# Replacements in a minibinder against a halobacterial NUDIX hydrolase

The target was a NUDIX family hydrolase from Halobacteria.

Target sequence: MSTPREAPAPHDLAAGVVVLRENSVLAVYEKDRWGLPKGGSEPGEFFFETAAREAAEETGVEVEIQSLAFTSEIRAPDHRIYLQRFYHATPVADDPTPSPSDPDDEIEAAKFLPLTALGSTLTYRPRVEPLRDWLRDRKPRHYTYDLTREPSDVEK

Starting binder: MREATEEELERLLEEIERYVELAIESPDDLEYVVQMMDMIDRDEDGSYAKSEDGKEYRLTEEQAEIIEKKLMELGEELNERKRQ

Co-folded model of the target and the binder:
């Protein structure tokens, strides 16, 4: 019997969604902050599959993936590197009602947050900066953040 | 940057009200929504505001909460009025 691979390379793979409704975005509250629905990839998943699955798991909103919104590549303070892709997605239902439905009970709230308040409500810069840029022109971009250094004005 | 005065905070709140009304009246509301989205941000020293004239102000925690509440309330009002 072959041994399982050791833990994957130090890069962690995740994906999430940008789901808009009028001038609001689908958001989740976890560990004292708002963020976008997102989670780790499972073996055999394309990133867009991870994104749709995590949206449903965390918010109960089934979505259709439309296009890439942005990618964030992040070196965390423990020096792990995360590659996270966020997709523009639309709800399957005409009038979605988000609710926290994460199996591990880590999601405390899910709702559509007004875009006007993003600068004060999404406090994680590798999330809020790419999202605001994408909202302006809808062009997908790749961002790199090194959180082992003082604040992340990273080139794009 | 220095802390916002009471008058500067009042002007920031008036900016939000003005941009919300402009957004409500306009089919193409993106520019107004983006302006409000960019009004408040954070750096290593905390929250700060950026006025439409480009001036930046440090916000106390109480001032930031006031602005956030206004942005949330009027953002929801914008969505409700656009649906009608």
């Amino acid at each position: 019997m072959s041994t399982p691979r050791e833990a994957p390379a130090p890069h962690d793979l995740a994906a999430g969604v940008v789901v808009l409704r009028e001038n609001s975005v689908l958001a989740v509250y976890e560990k004292d902050r708002w963020g976008l629905p997102k989670g780790g990839s499972e073996p055999g998943e394309f990133f867009f599959e991870t994104a749709a699955r995590e949206a449903a798991e965390e918010t109960g909103v089934e979505v259709e993936i439309q296009s890439l919104a942005f990618t964030s590549e992040i070196r965390a303070p423990d020096h792990r590197i995360y590659l996270q892709r966020f997709y523009h997605a639309t709800p399957v239902a005409d009038d979605p009602t988000p609710s926290p439905s994460d199996p591990d009970d880590e999601i405390e709230a899910a709702k559509f947050l007004p875009l006007t308040a993003l600068g004060s409500t999404l406090t994680y810069r590798p999330r809020v900066e790419p999202l605001r840029d994408w909202l302006r022109d809808r062009k997908p971009r790749h961002y790199t953040y090194d959180l082992t250094r003082e604040p992340s004005d990273v080139e794009k | 940057m220095r802390e916002a005065t009471e008058e500067e905070l009042e002007r920031l709140l008036e900016e939000i009200e003005r941009y919300v009304e402009l957004a409500i009246e306009s089919p193409d509301d993106l520019e107004y929504v983006v302006q409000m989205m960019d009004m408040i941000d954070r750096d290593e020293d905390g929250s700060y505001a950026k006025s439409e004239d480009g001036k930046e102000y440090r916000l106390t925690e109480e001032q930031a909460e006031i602005i956030e509440k206004k942005l949330m309330e009027l953002g929801e009002e914008l969505n409700e009025r656009k649906r009608q």

Every structure and binding outcome here was computed by a model, and none was measured.

## Step 1: D38Y + I40E + R42N

These replacements were predicted to weaken binding greatly, and no reliable pose emerged. In the starting binder, Asp38 (helix 2) had formed a salt bridge with target Arg136, while Ile40 and Arg42 (strand 1) lay against target Gly119, Ser120 and Thr123. Tyrosine could not supply that charge pair, one possible cause.

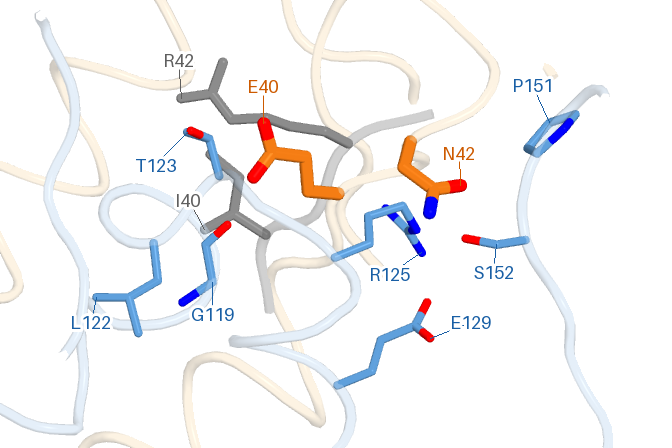
R42N and I40E laid onto the earlier pose near target Gly119 and Thr123, with old side chains gray, new ones orange and target residues blue. The close-ups each come from a single predicted structure, whose polar contacts are dashed; the text counts only contacts that most of the models share.

## Step 2: D41N + E68F + N79I

By the model, this variant was less likely to bind. Binder Asn41 (strand 1) reduced a salt bridge with target Arg132 to a hydrogen bond. In helix 3, Phe68 added packing on target Ala117, but Ile79 lost asparagine's hydrogen bonds to target Asn23 and Ser24. The new packing may not have repaid those polar losses.

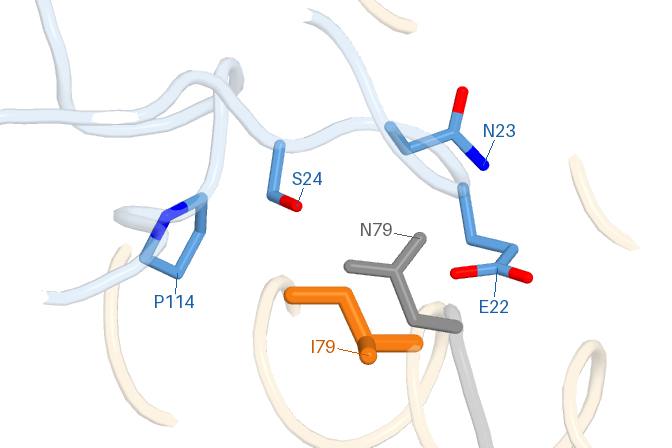
N79I beside target Asn23, Ser24 and Pro114.

## Step 3: I40F + D41Q + R83Y

Predicted binding weakened sharply. Binder Phe40 touched the same residues as isoleucine, while Gln41 and Tyr83 (helix 3) merely rested against target Arg132 and Glu22, where salt bridges had been. Removing both charge pairs plausibly contributed.

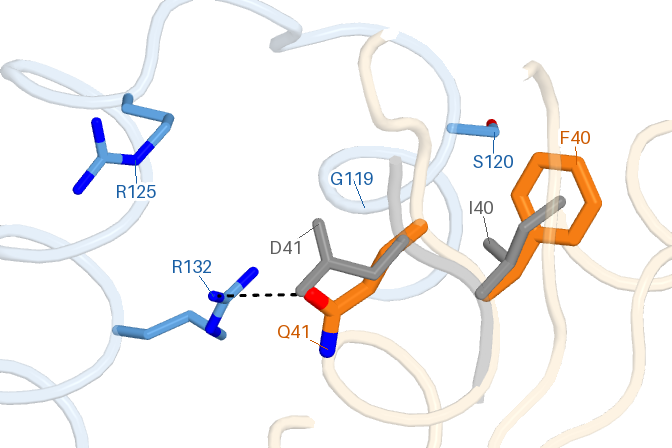
I40F and D41Q near target Gly119, Ser120 and Arg132.

## Step 4: I40F + R42D + G75A

The model found this design far less likely to bind and could not place it confidently. The binder's charge at 42 was reversed, and Ala75 added a methyl group where glycine in helix 3 had grazed target Pro114 and Thr116. Crowding there was possible but unproven.

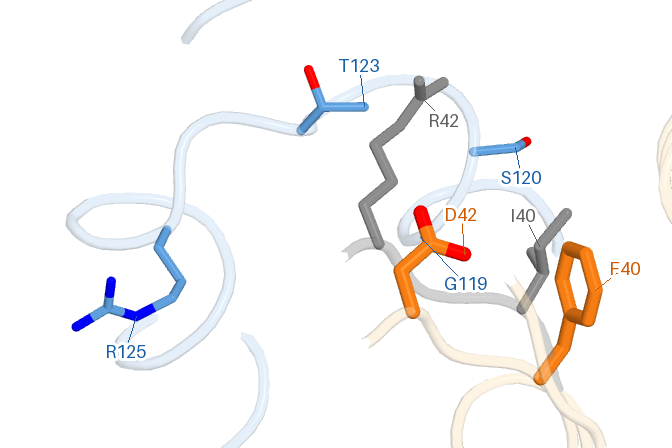
I40F and R42D near target Gly119, Ser120 and Thr123.

## Step 5: L30R + L71V + E76P

Binding was predicted to be much weaker, with no dependable pose. Binder Leu71 had packed on target Thr116 and Ala117, and Glu76 on target Pro114. Proline could have distorted helix 3, which carried both, while Arg30 (helix 2) put positive charge near target Arg136.

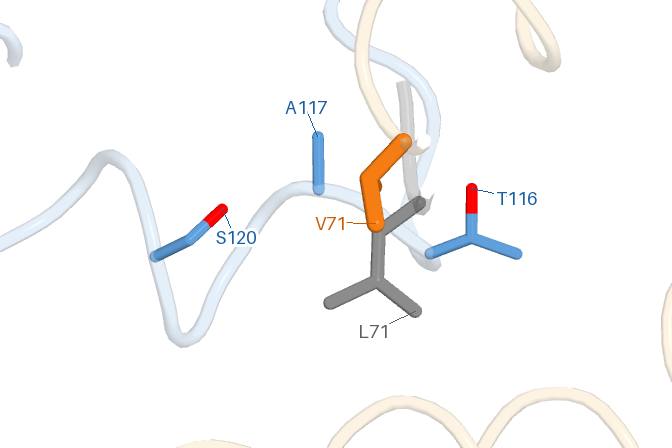
L71V beside target Thr116 and Ala117.

## Step 6: L30F + M37V + R42K

This combination was far less likely to bind, by the model. Binder Val37 (helix 2) traded methionine's contact with target Leu135 for Leu115, and Phe30 reached Leu135 instead. Lys42 lost arginine's hydrogen bond to the target's Ser120 backbone. These modest shifts did not explain so large a drop.

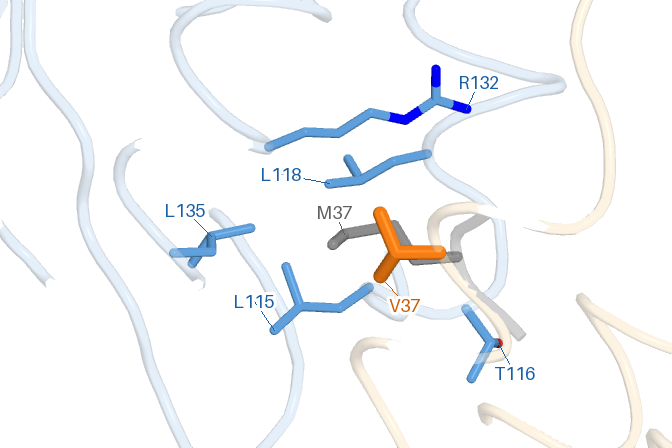
M37V among target Leu115, Leu118, Arg132 and Leu135.

## Step 7: D43P + G75A + E76K

A large predicted weakening followed, and the pose was unresolved. Binder Asp43 had made no steady target contact, but proline might have disturbed strand 1. Ala75 and Lys76 also altered the helix facing target Pro114.

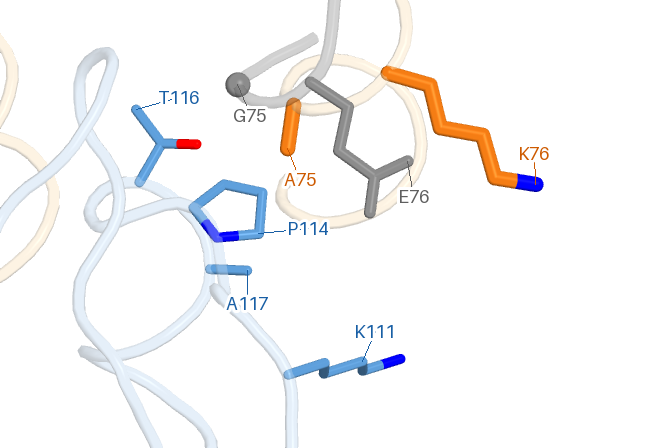
G75A and E76K near target Lys111, Pro114 and Thr116.

## Step 8: I40M + D41H + L71F

The replacements were predicted to weaken binding. Binder Met40 and Phe71 kept their predecessors' contacts, whereas His41 lost the salt bridge and scarcely reached target Arg132, making it the most visible suspect.

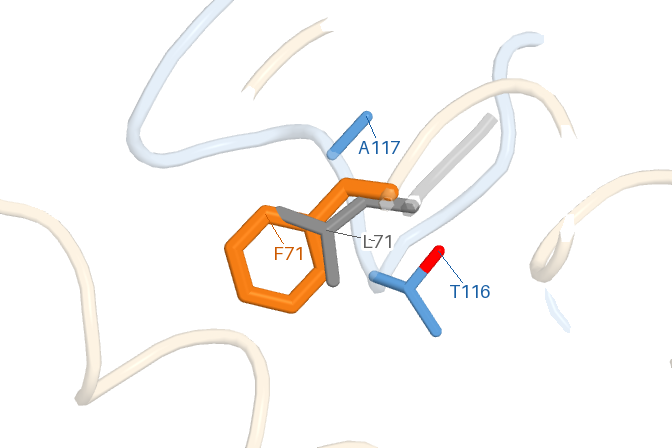
L71F beside target Thr116 and Ala117.

## Step 9: D38Q + R42H + M72L

The modelled likelihood of binding fell steeply. Binder Leu72 (helix 3) preserved packing on target Pro114 and Ala117. However, Gln38 offered target Arg136 only a hydrogen bond, and His42 lost the bond to target Ser120. Neutralizing position 38 may have mattered.

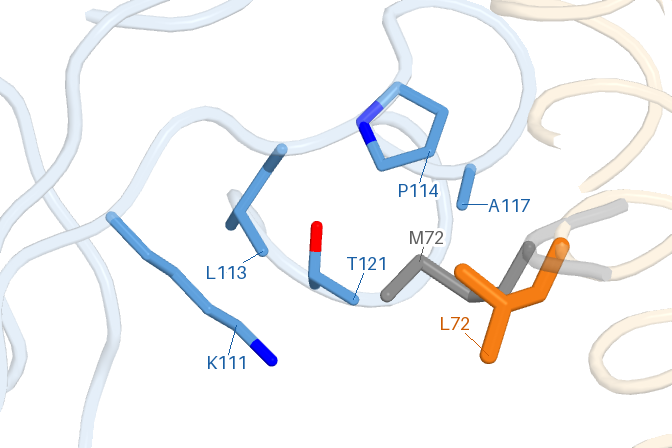
M72L near target Pro114 and Ala117.

## Step 10: D38H + D41R + R83Y

The model predicted far weaker binding. The binder's salt bridges to target Arg136, Arg132 and Glu22 all vanished, and Arg41 placed a like charge beside Arg132. Poorer charge matching probably outweighed the packing gained elsewhere.

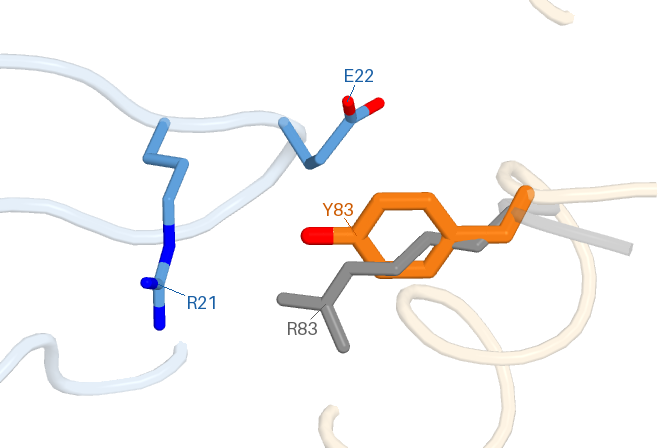
R83Y beside target Arg21 and Glu22.

## Step 11: M37I + R42V + E68H

Predicted binding was essentially unchanged, so the starting binder remained the working design. Binder Ile37 stayed on target Leu118 and Arg132, Val42 kept only the packing on target Thr123, and His68 gained a hydrogen bond to target Ser120. Binder Asp41 lost its salt bridge while Glu31 gained one with target Arg136, so gains and losses may have cancelled.

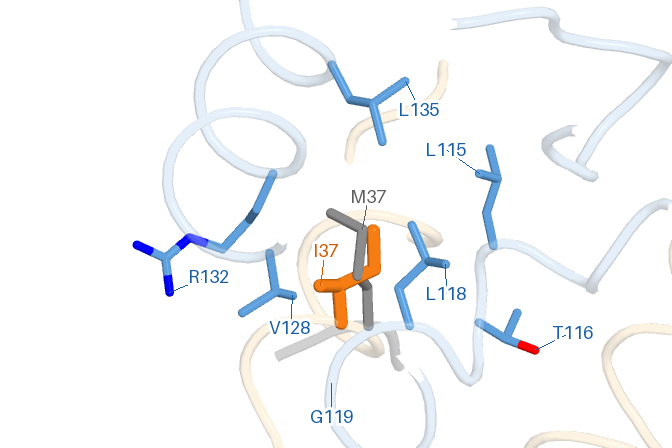
M37I among target Leu115, Leu118 and Arg132.

## Step 12: V33I + I40Q + E68K

This variant was more likely to bind, by the model, and became the working design. Binder Ile33 (helix 2), one carbon larger than valine, reached target Asn23 as well as Leu115. Gln40 kept target Ser120 but left Gly119, and Lys68 packed on target Ser120 and Thr121 as glutamate had. Fuller packing at 33 may have helped, though no replacement was tested alone.

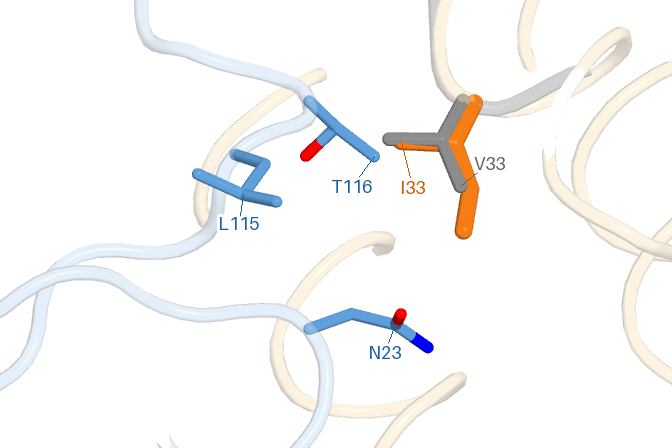
V33I beside target Asn23 and Leu115.

## Step 13: L30F + M37A + E61R

Against the new working design, predicted binding weakened severely, leaving no credible pose. Alanine removed most of binder Met37, which had covered target Leu118, Arg132 and Leu135, and probably left a gap. Phe30 added bulk nearby, while position 61 (helix 3) had lacked steady target contact.

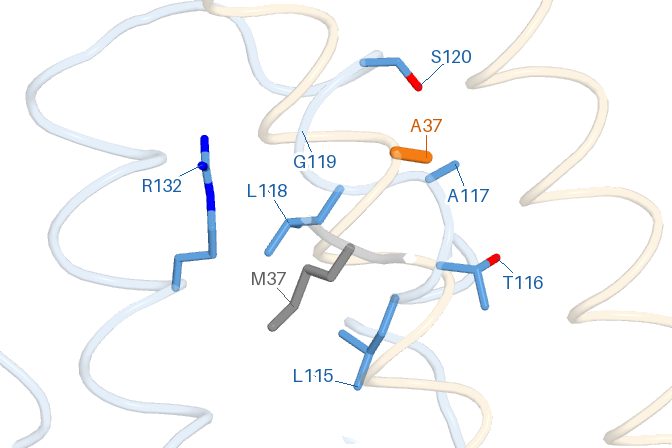
M37A laid onto the earlier pose near target Leu115, Leu118 and Arg132.

## Step 14: L30G + Q40N + M72L

The model rated binding much less likely and settled on no pose. Gly30 could have loosened the binder's helix 2, and Asn40 shortened the side chain that had met target Ser120. Leu72 replaced a flexible methionine spanning target Leu113, Pro114 and Ala117. Their effects could not be separated.

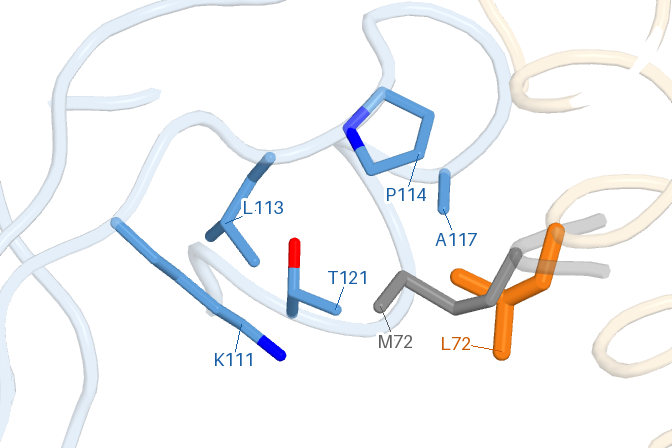
M72L near target Leu113, Pro114 and Ala117.

## Step 15: L30Q + V34L + K68H

These replacements were predicted to strengthen binding and were carried into the working design. Binder Gln30 hydrogen-bonded to the backbone of target Leu135, which leucine had only brushed. His68 added a hydrogen bond to target Ser120, and Leu34 (helix 2) kept valine's packing on target Arg136. The new bonds may have outweighed contacts lost by binder Met37 and Asn79.

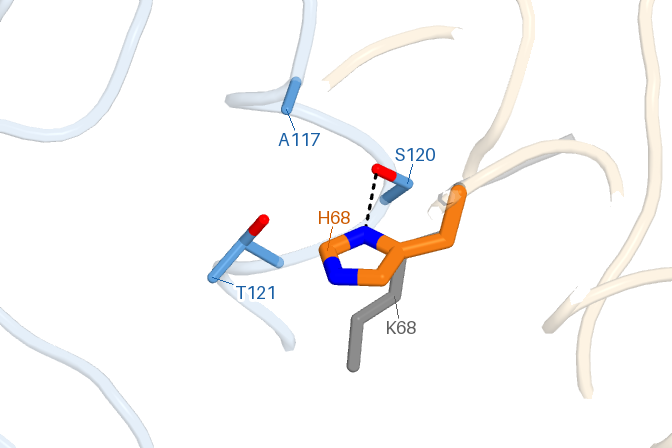
K68H beside target Ser120 and Thr121.

## Step 16: D41S + R42K + N79E

The variant was about as likely to bind, by the model, and was not kept. Binder Ser41 exchanged the salt bridge with target Arg132 for a hydrogen bond, Lys42 stayed on target Thr123, and Glu79 bonded to target Asn23 and Ser24. Added contacts around 79 perhaps offset the losses, which included binder Gln30's hydrogen bond and Arg83's salt bridge.

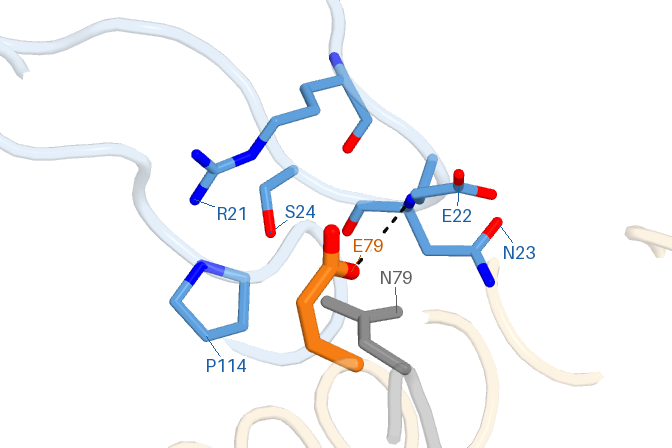
N79E near target Glu22, Asn23 and Ser24.

## Step 17: E25K + R42V + M72I

Predicted binding held roughly level, and the working design stood. Binder position 25 (helix 1) still made no steady target contact, and Val42 packed on target Thr123 as arginine had. Ile72 kept only target Ala117, suggesting that methionine's wider reach was dispensable.

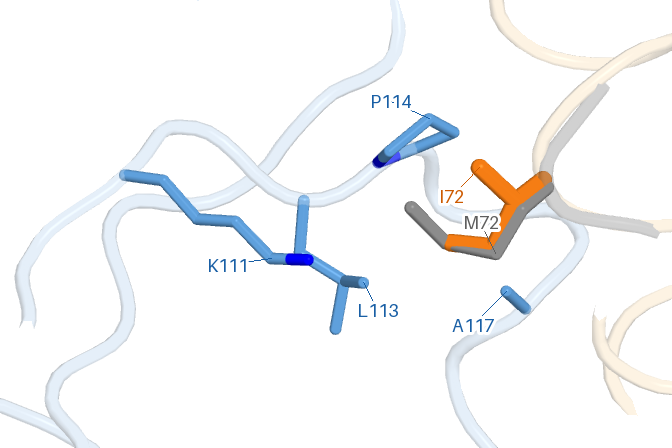
M72I near target Leu113, Pro114 and Ala117.

## The final design

The best design came from step 15. It differed from the start by L30Q + V33I + V34L + I40Q + E68H and was more likely to bind, by the model, with a confidently predicted interface.

Final binder: MREATEEELERLLEEIERYVELAIESPDDQEYILQMMDMQDRDEDGSYAKSEDGKEYRLTEEQAEIIHKKLMELGEELNERKRQ

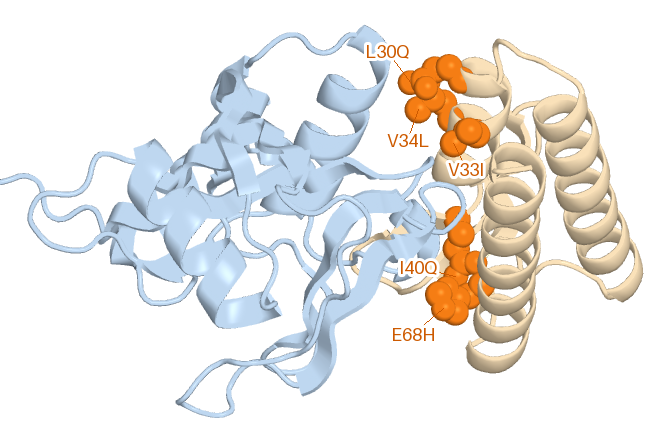
The final complex, with the target pale blue, the binder pale orange and side chains changed from the start as orange spheres.

## What this target wanted from a binder

The predictions favored nonpolar packing on the target's stretch from Leu113 to Leu118, supplied by binder Met36, Met37, Leu71 and Met72, with Ile33 and Leu34 against target Asn23 and Arg136. Isoleucine was tolerated at 37 and 72. Around this packing they favored hydrogen-bonding side chains: binder Gln30 at target Leu135, His68 at Ser120, and asparagine or glutamate at 79 for Ser24. Binder Gln40 also lay against target Ser120.

Target Arg132 and Arg136 suited acidic partners, especially binder Asp38, whose every replacement accompanied much weaker predicted binding. Binder Asp41 could give way to serine, Arg42 to valine or lysine, and Arg83's salt bridge with target Glu22 was not indispensable.

The predictions argued against positive charge facing the target's arginines, small side chains at 37, aromatic ones at 30, 40 or 83, leucine at 72, alanine at 75, and proline in strand 1 or helix 3. Because replacements always came in groups, each of these preferences remained an inference.